A nanobody against a flavin reductase-like protein

Our target is a flavin reductase-like domain-containing protein from unclassified Acidobacteriota. The site is a group of strands, flanked by loops and a short helical stretch, where several arginines lie among hydrophobic side chains.

The target sequence: MTAARMPTGVDAASFRRAVGQFASGVTVVTTRNAAGHPLGMTVSAFCSVSLQPPLVLVCIDHRADTNAGMRARGLFGVSVLRVDQEEISRRFASPGRRKFHALALAEGAHGMPLVPGALAQLECRVRSFHEEGDHTVWVGEVISLAASPGLPLVHHAGAYRRLEPRDAG

Our starting binder, a nanobody: QVQLQESGGGLVQAGGSLRLSCAASGSLTDDNPMGWYRQAPGKEREFVAAISNDGDTDYRDSVKGRFTISRDNAKNTVYLQMNSLKPEDTAVYYCAARDWKGTYLDEYWGQGTQVTVSS

Predicted complex (target, then binder):
Amino acid sequence: MTAARMPTGVDAASFRRAVGQFASGVTVVTTRNAAGHPLGMTVSAFCSVSLQPPLVLVCIDHRADTNAGMRARGLFGVSVLRVDQEEISRRFASPGRRKFHALALAEGAHGMPLVPGALAQLECRVRSFHEEGDHTVWVGEVISLAASPGLPLVHHAGAYRRLEPRDAG
Amino acid sequence: QVQLQESGGGLVQAGGSLRLSCAASGSLTDDNPMGWYRQAPGKEREFVAAISNDGDTDYRDSVKGRFTISRDNAKNTVYLQMNSLKPEDTAVYYCAARDWKGTYLDEYWGQGTQVTVSS
Repeated sequence: MTAARMPTGVDAASFRRAVGQFASGVTVVTTRNAAGHPLGMTVSAFCSVSLQPPLVLVCIDHRADTNAGMRARGLFGVSVLRVDQEEISRRFASPGRRKFHALALAEGAHGMPLVPGALAQLECRVRSFHEEGDHTVWVGEVISLAASPGLPLVHHAGAYRRLEPRDAG
Repeated sequence: QVQLQESGGGLVQAGGSLRLSCAASGSLTDDNPMGWYRQAPGKEREFVAAISNDGDTDYRDSVKGRFTISRDNAKNTVYLQMNSLKPEDTAVYYCAARDWKGTYLDEYWGQGTQVTVSS
């Protein structure tokens, strides 16, 4: 007798189409493994959680090496990408270790790799993690930050977008 | 209740060496990375070195090759051997431990030990 797994509920393609209507910024989430090797990946699932204390969350696919670094170091970086950093987003969305080849990243005060020129650079201490389906939700307290003026890289409906300025004057 | 106690700071001339120690007391789990941070006056506290329970190490770029972190798990003690010291290494050095309690991460700090490198 062969047991078959029957799909129920919402299929993955429909889910992605619907949730992709929620426009977001784009981040690169970085960390280091225990031996100091940099890890990182493009993440749109970033959210501010709390002001006091200053908390954020990021959601990381269980298959990503980035989870092990989060666990080993208890620290991560978040670089909020600028509109002209689409190539960096594509680089960190790709599998493998070539992401870091010939790439100059800044070293934050807490040792996390950060994307130079990003709209915002955060270093976070992990507070907790929560495994949910095929992703882990990492809650972090922001312990260092910098921000710069400019326009964000935006993602919507499976495509990179640009914000239009509201007013010239 | 976990307490960290640093020792080994002091005054040394540029090019000299110091060895810092940090002894942990209380109940740490077997999943507790430890490390050293430093803070110079008017500056943000910065990462110096980290060591896992299994002995894997990481260092801030500016100290690589000069500083060596090690640990003795039987004594719950972490060490920082600092060689070829420079005036820019002058700071209060803090020991830190992170300790996983299930899915939550606790963090502990020592009181700090002063390192002064004269030119």

Numbering runs sequentially along each chain, without an antibody scheme. Structures and binding changes alike come from a model's prediction of each variant's interface, not from measurement. Each round makes one edit to the best design so far, which we call the reference.

Round 1. Trp100Ala, in CDR3, underperforms severely in silico. The tryptophan lies against the target's Arg71, Val126 and Phe129 and hydrogen-bonds to the Arg71 backbone. With alanine, the binder cannot be placed reliably, probably because a methyl group replaces neither the broad ring nor its hydrogen bond.

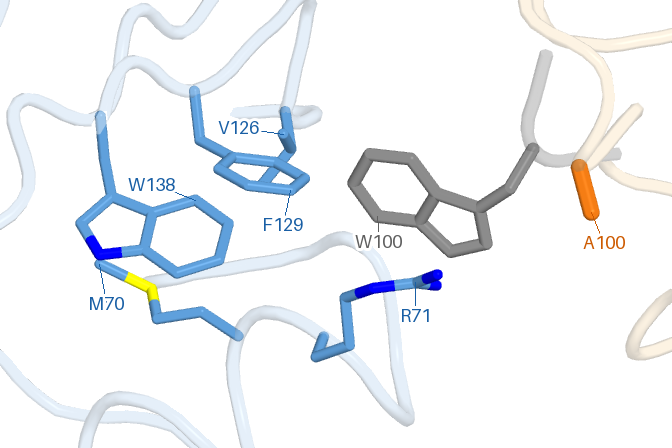
Trp100Ala laid onto the reference pose near target Arg71, Val126 and Phe129, with the old side chain gray, the new one orange and target residues blue. These views use one predicted model apiece and draw its polar contacts as dashes; some don't hold up in repeat predictions, and the text doesn't count them.

Round 2. For Arg98Leu, in CDR3, the predicted effect is positive. Arginine rests against the target's Leu75, whereas leucine only grazes Arg73 and Gly74, so the contacts don't explain the gain. Perhaps it helps to remove a positive charge near the target's arginines. We carry Leu98 forward.

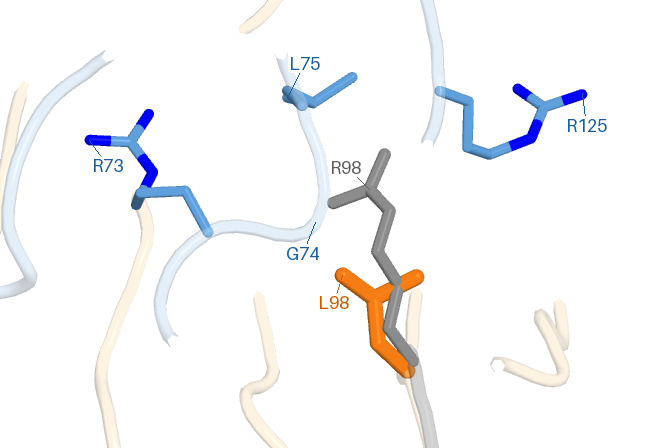
Arg98Leu with target Arg73, Gly74, Leu75 and Arg125.

Round 3. Glu107Asp, in the binder's CDR3, is computed to be highly unfavorable. Glutamate lies along the target's Arg125 and forms a salt bridge with it; the variant has no dependable binding arrangement. Aspartate keeps the charge but is one carbon shorter, which suggests that reach matters.

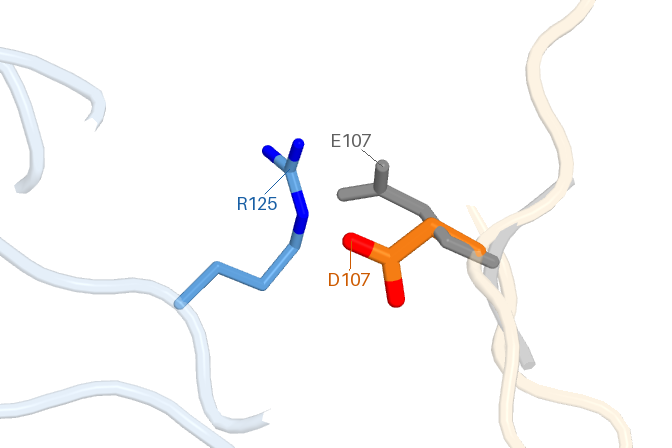
Glu107Asp laid onto the reference pose beside target Arg125.

Round 4. Gly102Asn, also in CDR3, has a strongly negative predicted effect. Glycine hardly meets the target's Phe129, yet replacing it leaves the binder's placement uncertain. The loop may need a backbone shape that glycine adopts most easily.

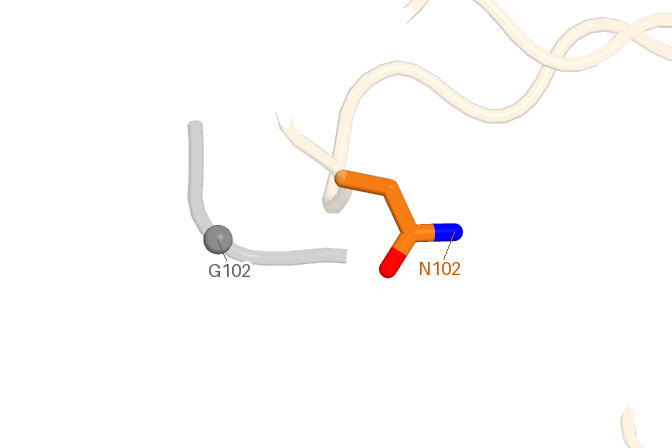
Gly102Asn laid onto the reference pose, with no target residue close enough to draw.

Round 5. Leu105Lys, in CDR3, underperforms by a wide margin in silico. Both residues contact the target's Gly74 and Val126 and pair backbone to backbone with Arg127. Lysine even adds a hydrogen bond to the Val126 backbone. Presumably that cannot repay the cost of putting a positive charge in a hydrophobic spot flanked by arginines.

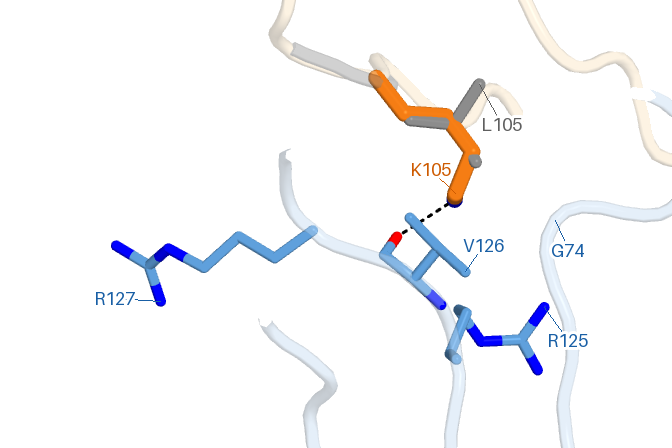
Leu105Lys with target Gly74, Arg125, Val126 and Arg127.

Round 6. Thr103Arg, in CDR3, outperforms the reference in silico. Like threonine, arginine touches the target's Phe129 and shares a backbone hydrogen bond with it, but it also reaches His130. That added surface plausibly explains the gain, and Arg103 joins Leu98 in the reference.

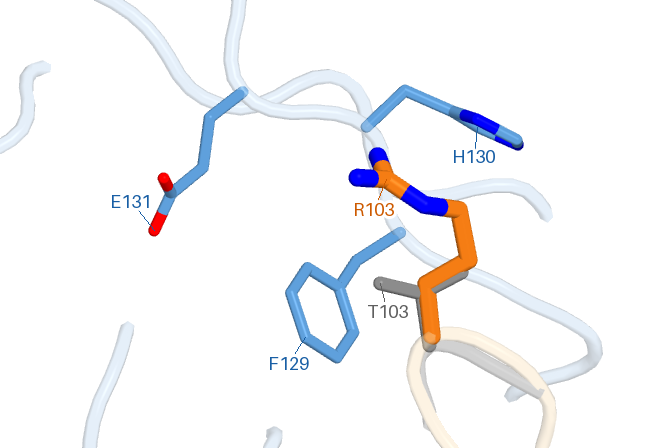
Thr103Arg with target Phe129, His130 and Glu131.

Round 7. The binder edit Glu107Asp returns on this new reference, and its predicted effect is again strongly negative. Where glutamate bridges to the target's Arg125, aspartate gives no trustworthy complex. Arg103 evidently does not compensate.

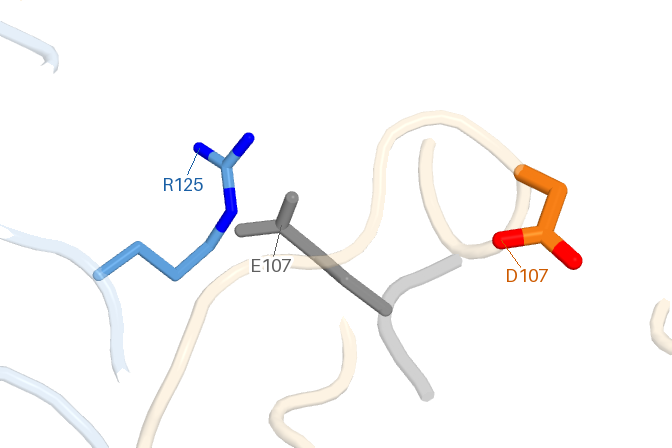
Glu107Asp laid onto the updated reference pose beside target Arg125.

Round 8. Asp31Tyr, in CDR1, is computed to be roughly neutral. Aspartate forms a salt bridge with the target's Arg71, while tyrosine finds no lasting partner. The bridge therefore seems dispensable, though the reference stays as it is.

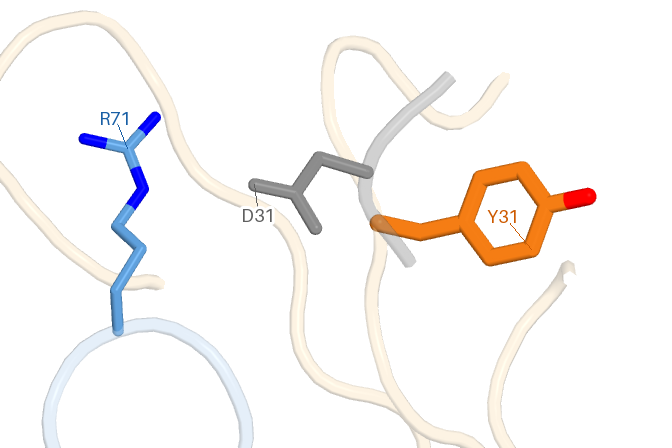
Asp31Tyr with target Arg71.

Round 9. With Asp58Trp, in CDR2, the design underperforms heavily in silico. Aspartate sits against the target's Gly36 and forms a salt bridge with Arg73. Tryptophan spreads over Arg32, Arg73, Gly111 and Met112, but the bridge is gone, and the binder's Phe47 loses contact with target Gly111. Lost charge pairing and crowding may both contribute.

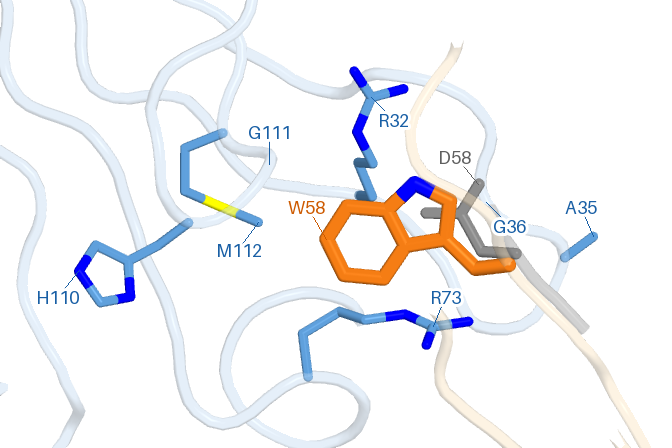
Asp58Trp with target Arg32, Gly36, Arg73, Gly111 and Met112.

Round 10. Leu105Val, in CDR3, is computed to be unfavorable. Valine keeps the contact with the target's Val126 and the backbone bond to Arg127, but leans on Arg127 instead of Gly74. Taken with the lysine result, this suggests a need for both hydrophobicity and leucine's length.

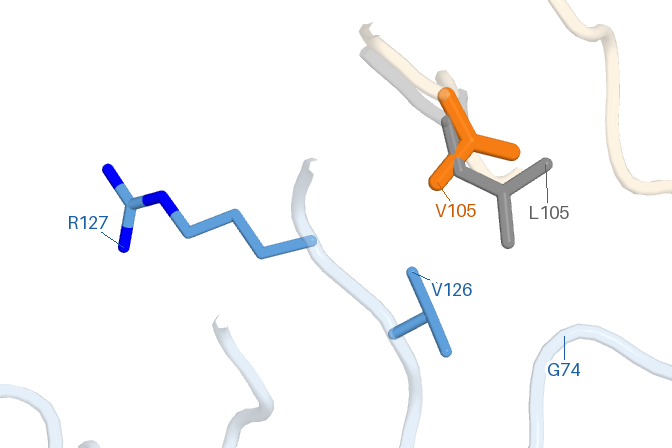
Leu105Val with target Gly74, Val126 and Arg127.

Round 11. Asp31Gln, in CDR1, has a positive predicted effect. Glutamine gives up the salt bridge to the target's Arg71 and makes no persistent contact itself, while the binder's Leu98 now settles against target Arg73. The benefit may be indirect. Losing the charge is unlikely to be the whole story, since tyrosine does that too. Gln31 enters the reference.

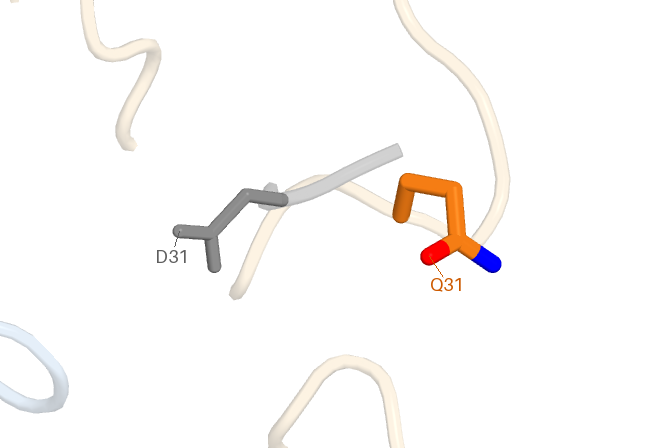
Asp31Gln with the previous binder laid onto the new pose and no target residue close enough to draw.

Round 12. Gly102Tyr, in CDR3, underperforms in silico. Both residues merely brush the target's Arg71 and Phe129, so the contacts offer no explanation. As with asparagine, a side chain may interfere with the loop's shape.

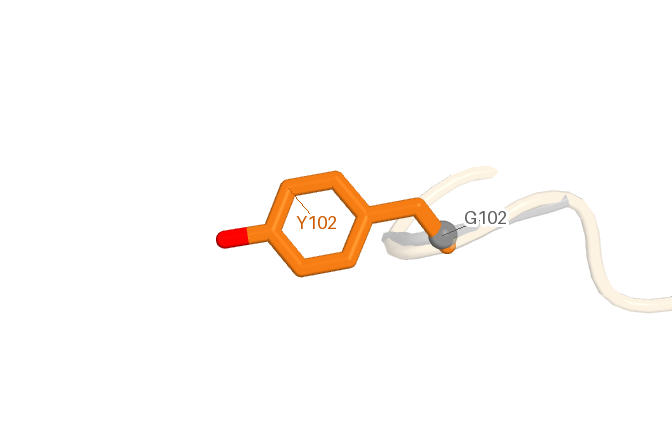
Gly102Tyr, with no target residue close enough to draw.

Round 13. For Asp56Asn, in CDR2, the predicted effect is negligible. Acid and amide both rest against the target's loop residues Ala34 and Ala35, whose side chains offer no charge to pair with. We keep Asp56.

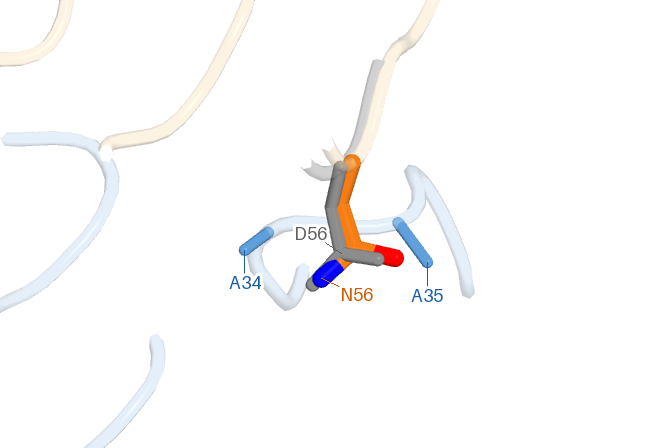
Asp56Asn with target Ala34 and Ala35.

Round 14. Tyr59Asn, in CDR2, performs about as well as the reference in silico. Either residue only skims the target's Glu107, so the ring probably adds little to the interface. Tyr59 stays.

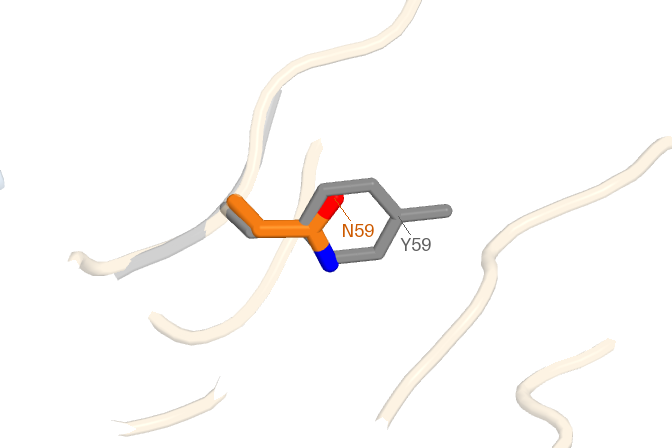
Tyr59Asn, with no target residue close enough to draw.

Round 15. Asp56Arg, in CDR2, is computed to make little difference, and the reference stands. The contacts with the target's Ala34 and Ala35 persist. Negative, neutral and positive side chains fare alike, so this position appears indifferent to charge.

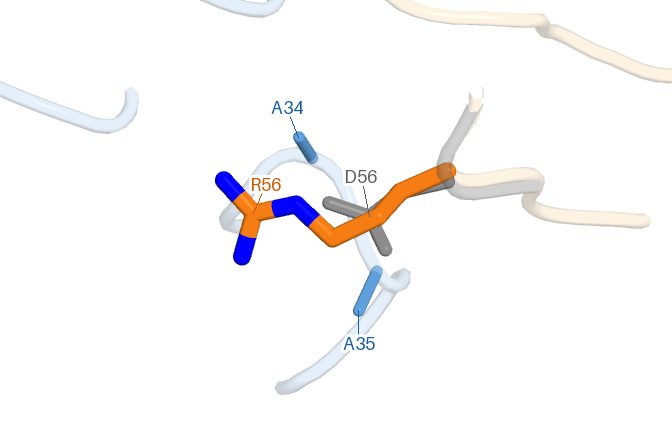
Asp56Arg with target Ala34 and Ala35.

Round 16. The predicted effect of Trp100Tyr, in CDR3, is negative. Tyrosine preserves the hydrogen bond to the target's Arg71 backbone and the contacts with Arg71 and Phe129, but misses Val126. Elsewhere, binder Leu98 loses its contact with target Arg73, and binder Glu44 comes near the like-charged target Glu123. The smaller ring seems to do only part of tryptophan's job.

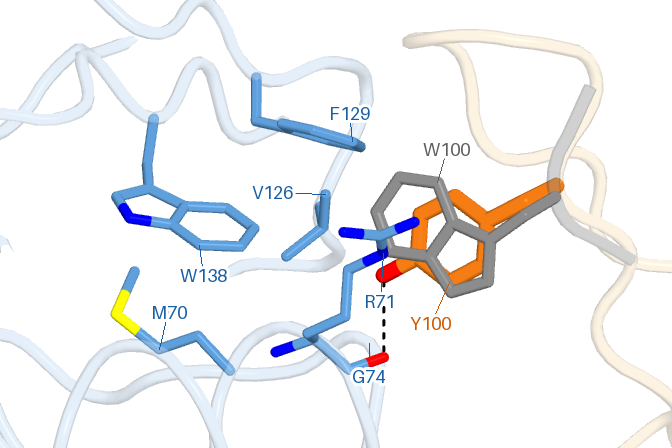
Trp100Tyr with target Arg71, Val126 and Phe129.

The best design overall carries Asp31Gln, Arg98Leu and Thr103Arg. It far outperforms the start in silico, and its interface is predicted with confidence.

Its sequence: QVQLQESGGGLVQAGGSLRLSCAASGSLTDQNPMGWYRQAPGKEREFVAAISNDGDTDYRDSVKGRFTISRDNAKNTVYLQMNSLKPEDTAVYYCAALDWKGRYLDEYWGQGTQVTVSS

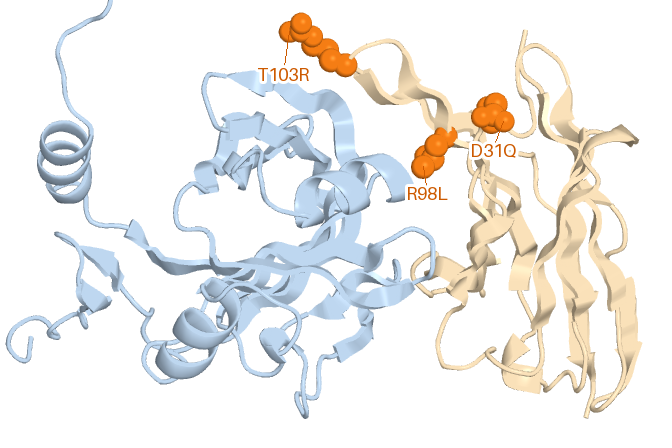
The final complex, with the target pale blue, the binder pale orange and the side chains that differ from the start as orange spheres.

So what does this target want? The predictions favor a CDR3 that runs along the target's strand, with binder positions 103 and 105 hydrogen-bonded to the backbones of Phe129 and Arg127. On the binder, they favor tryptophan's large ring at 100, glycine at 102, arginine's reach at 103 and leucine at 105. They also favor two acids paired with target arginines: Asp58 with Arg73, and Glu107 with Arg125.

Leucine is preferred to arginine at binder position 98, and glutamine to aspartate at 31, for less certain reasons, while 56 and 59 tolerate the edits tried. The framework's Glu44, Glu46, Phe47, Arg60 and Asp61 contact the target from Glu107 to Gly111, though no round tests them. The predictions argue against shrinking the binder's side chains at 100, 105 or 107, adding one at 102, putting a positive charge at 105, or trading the acid at 58 for a bulky ring.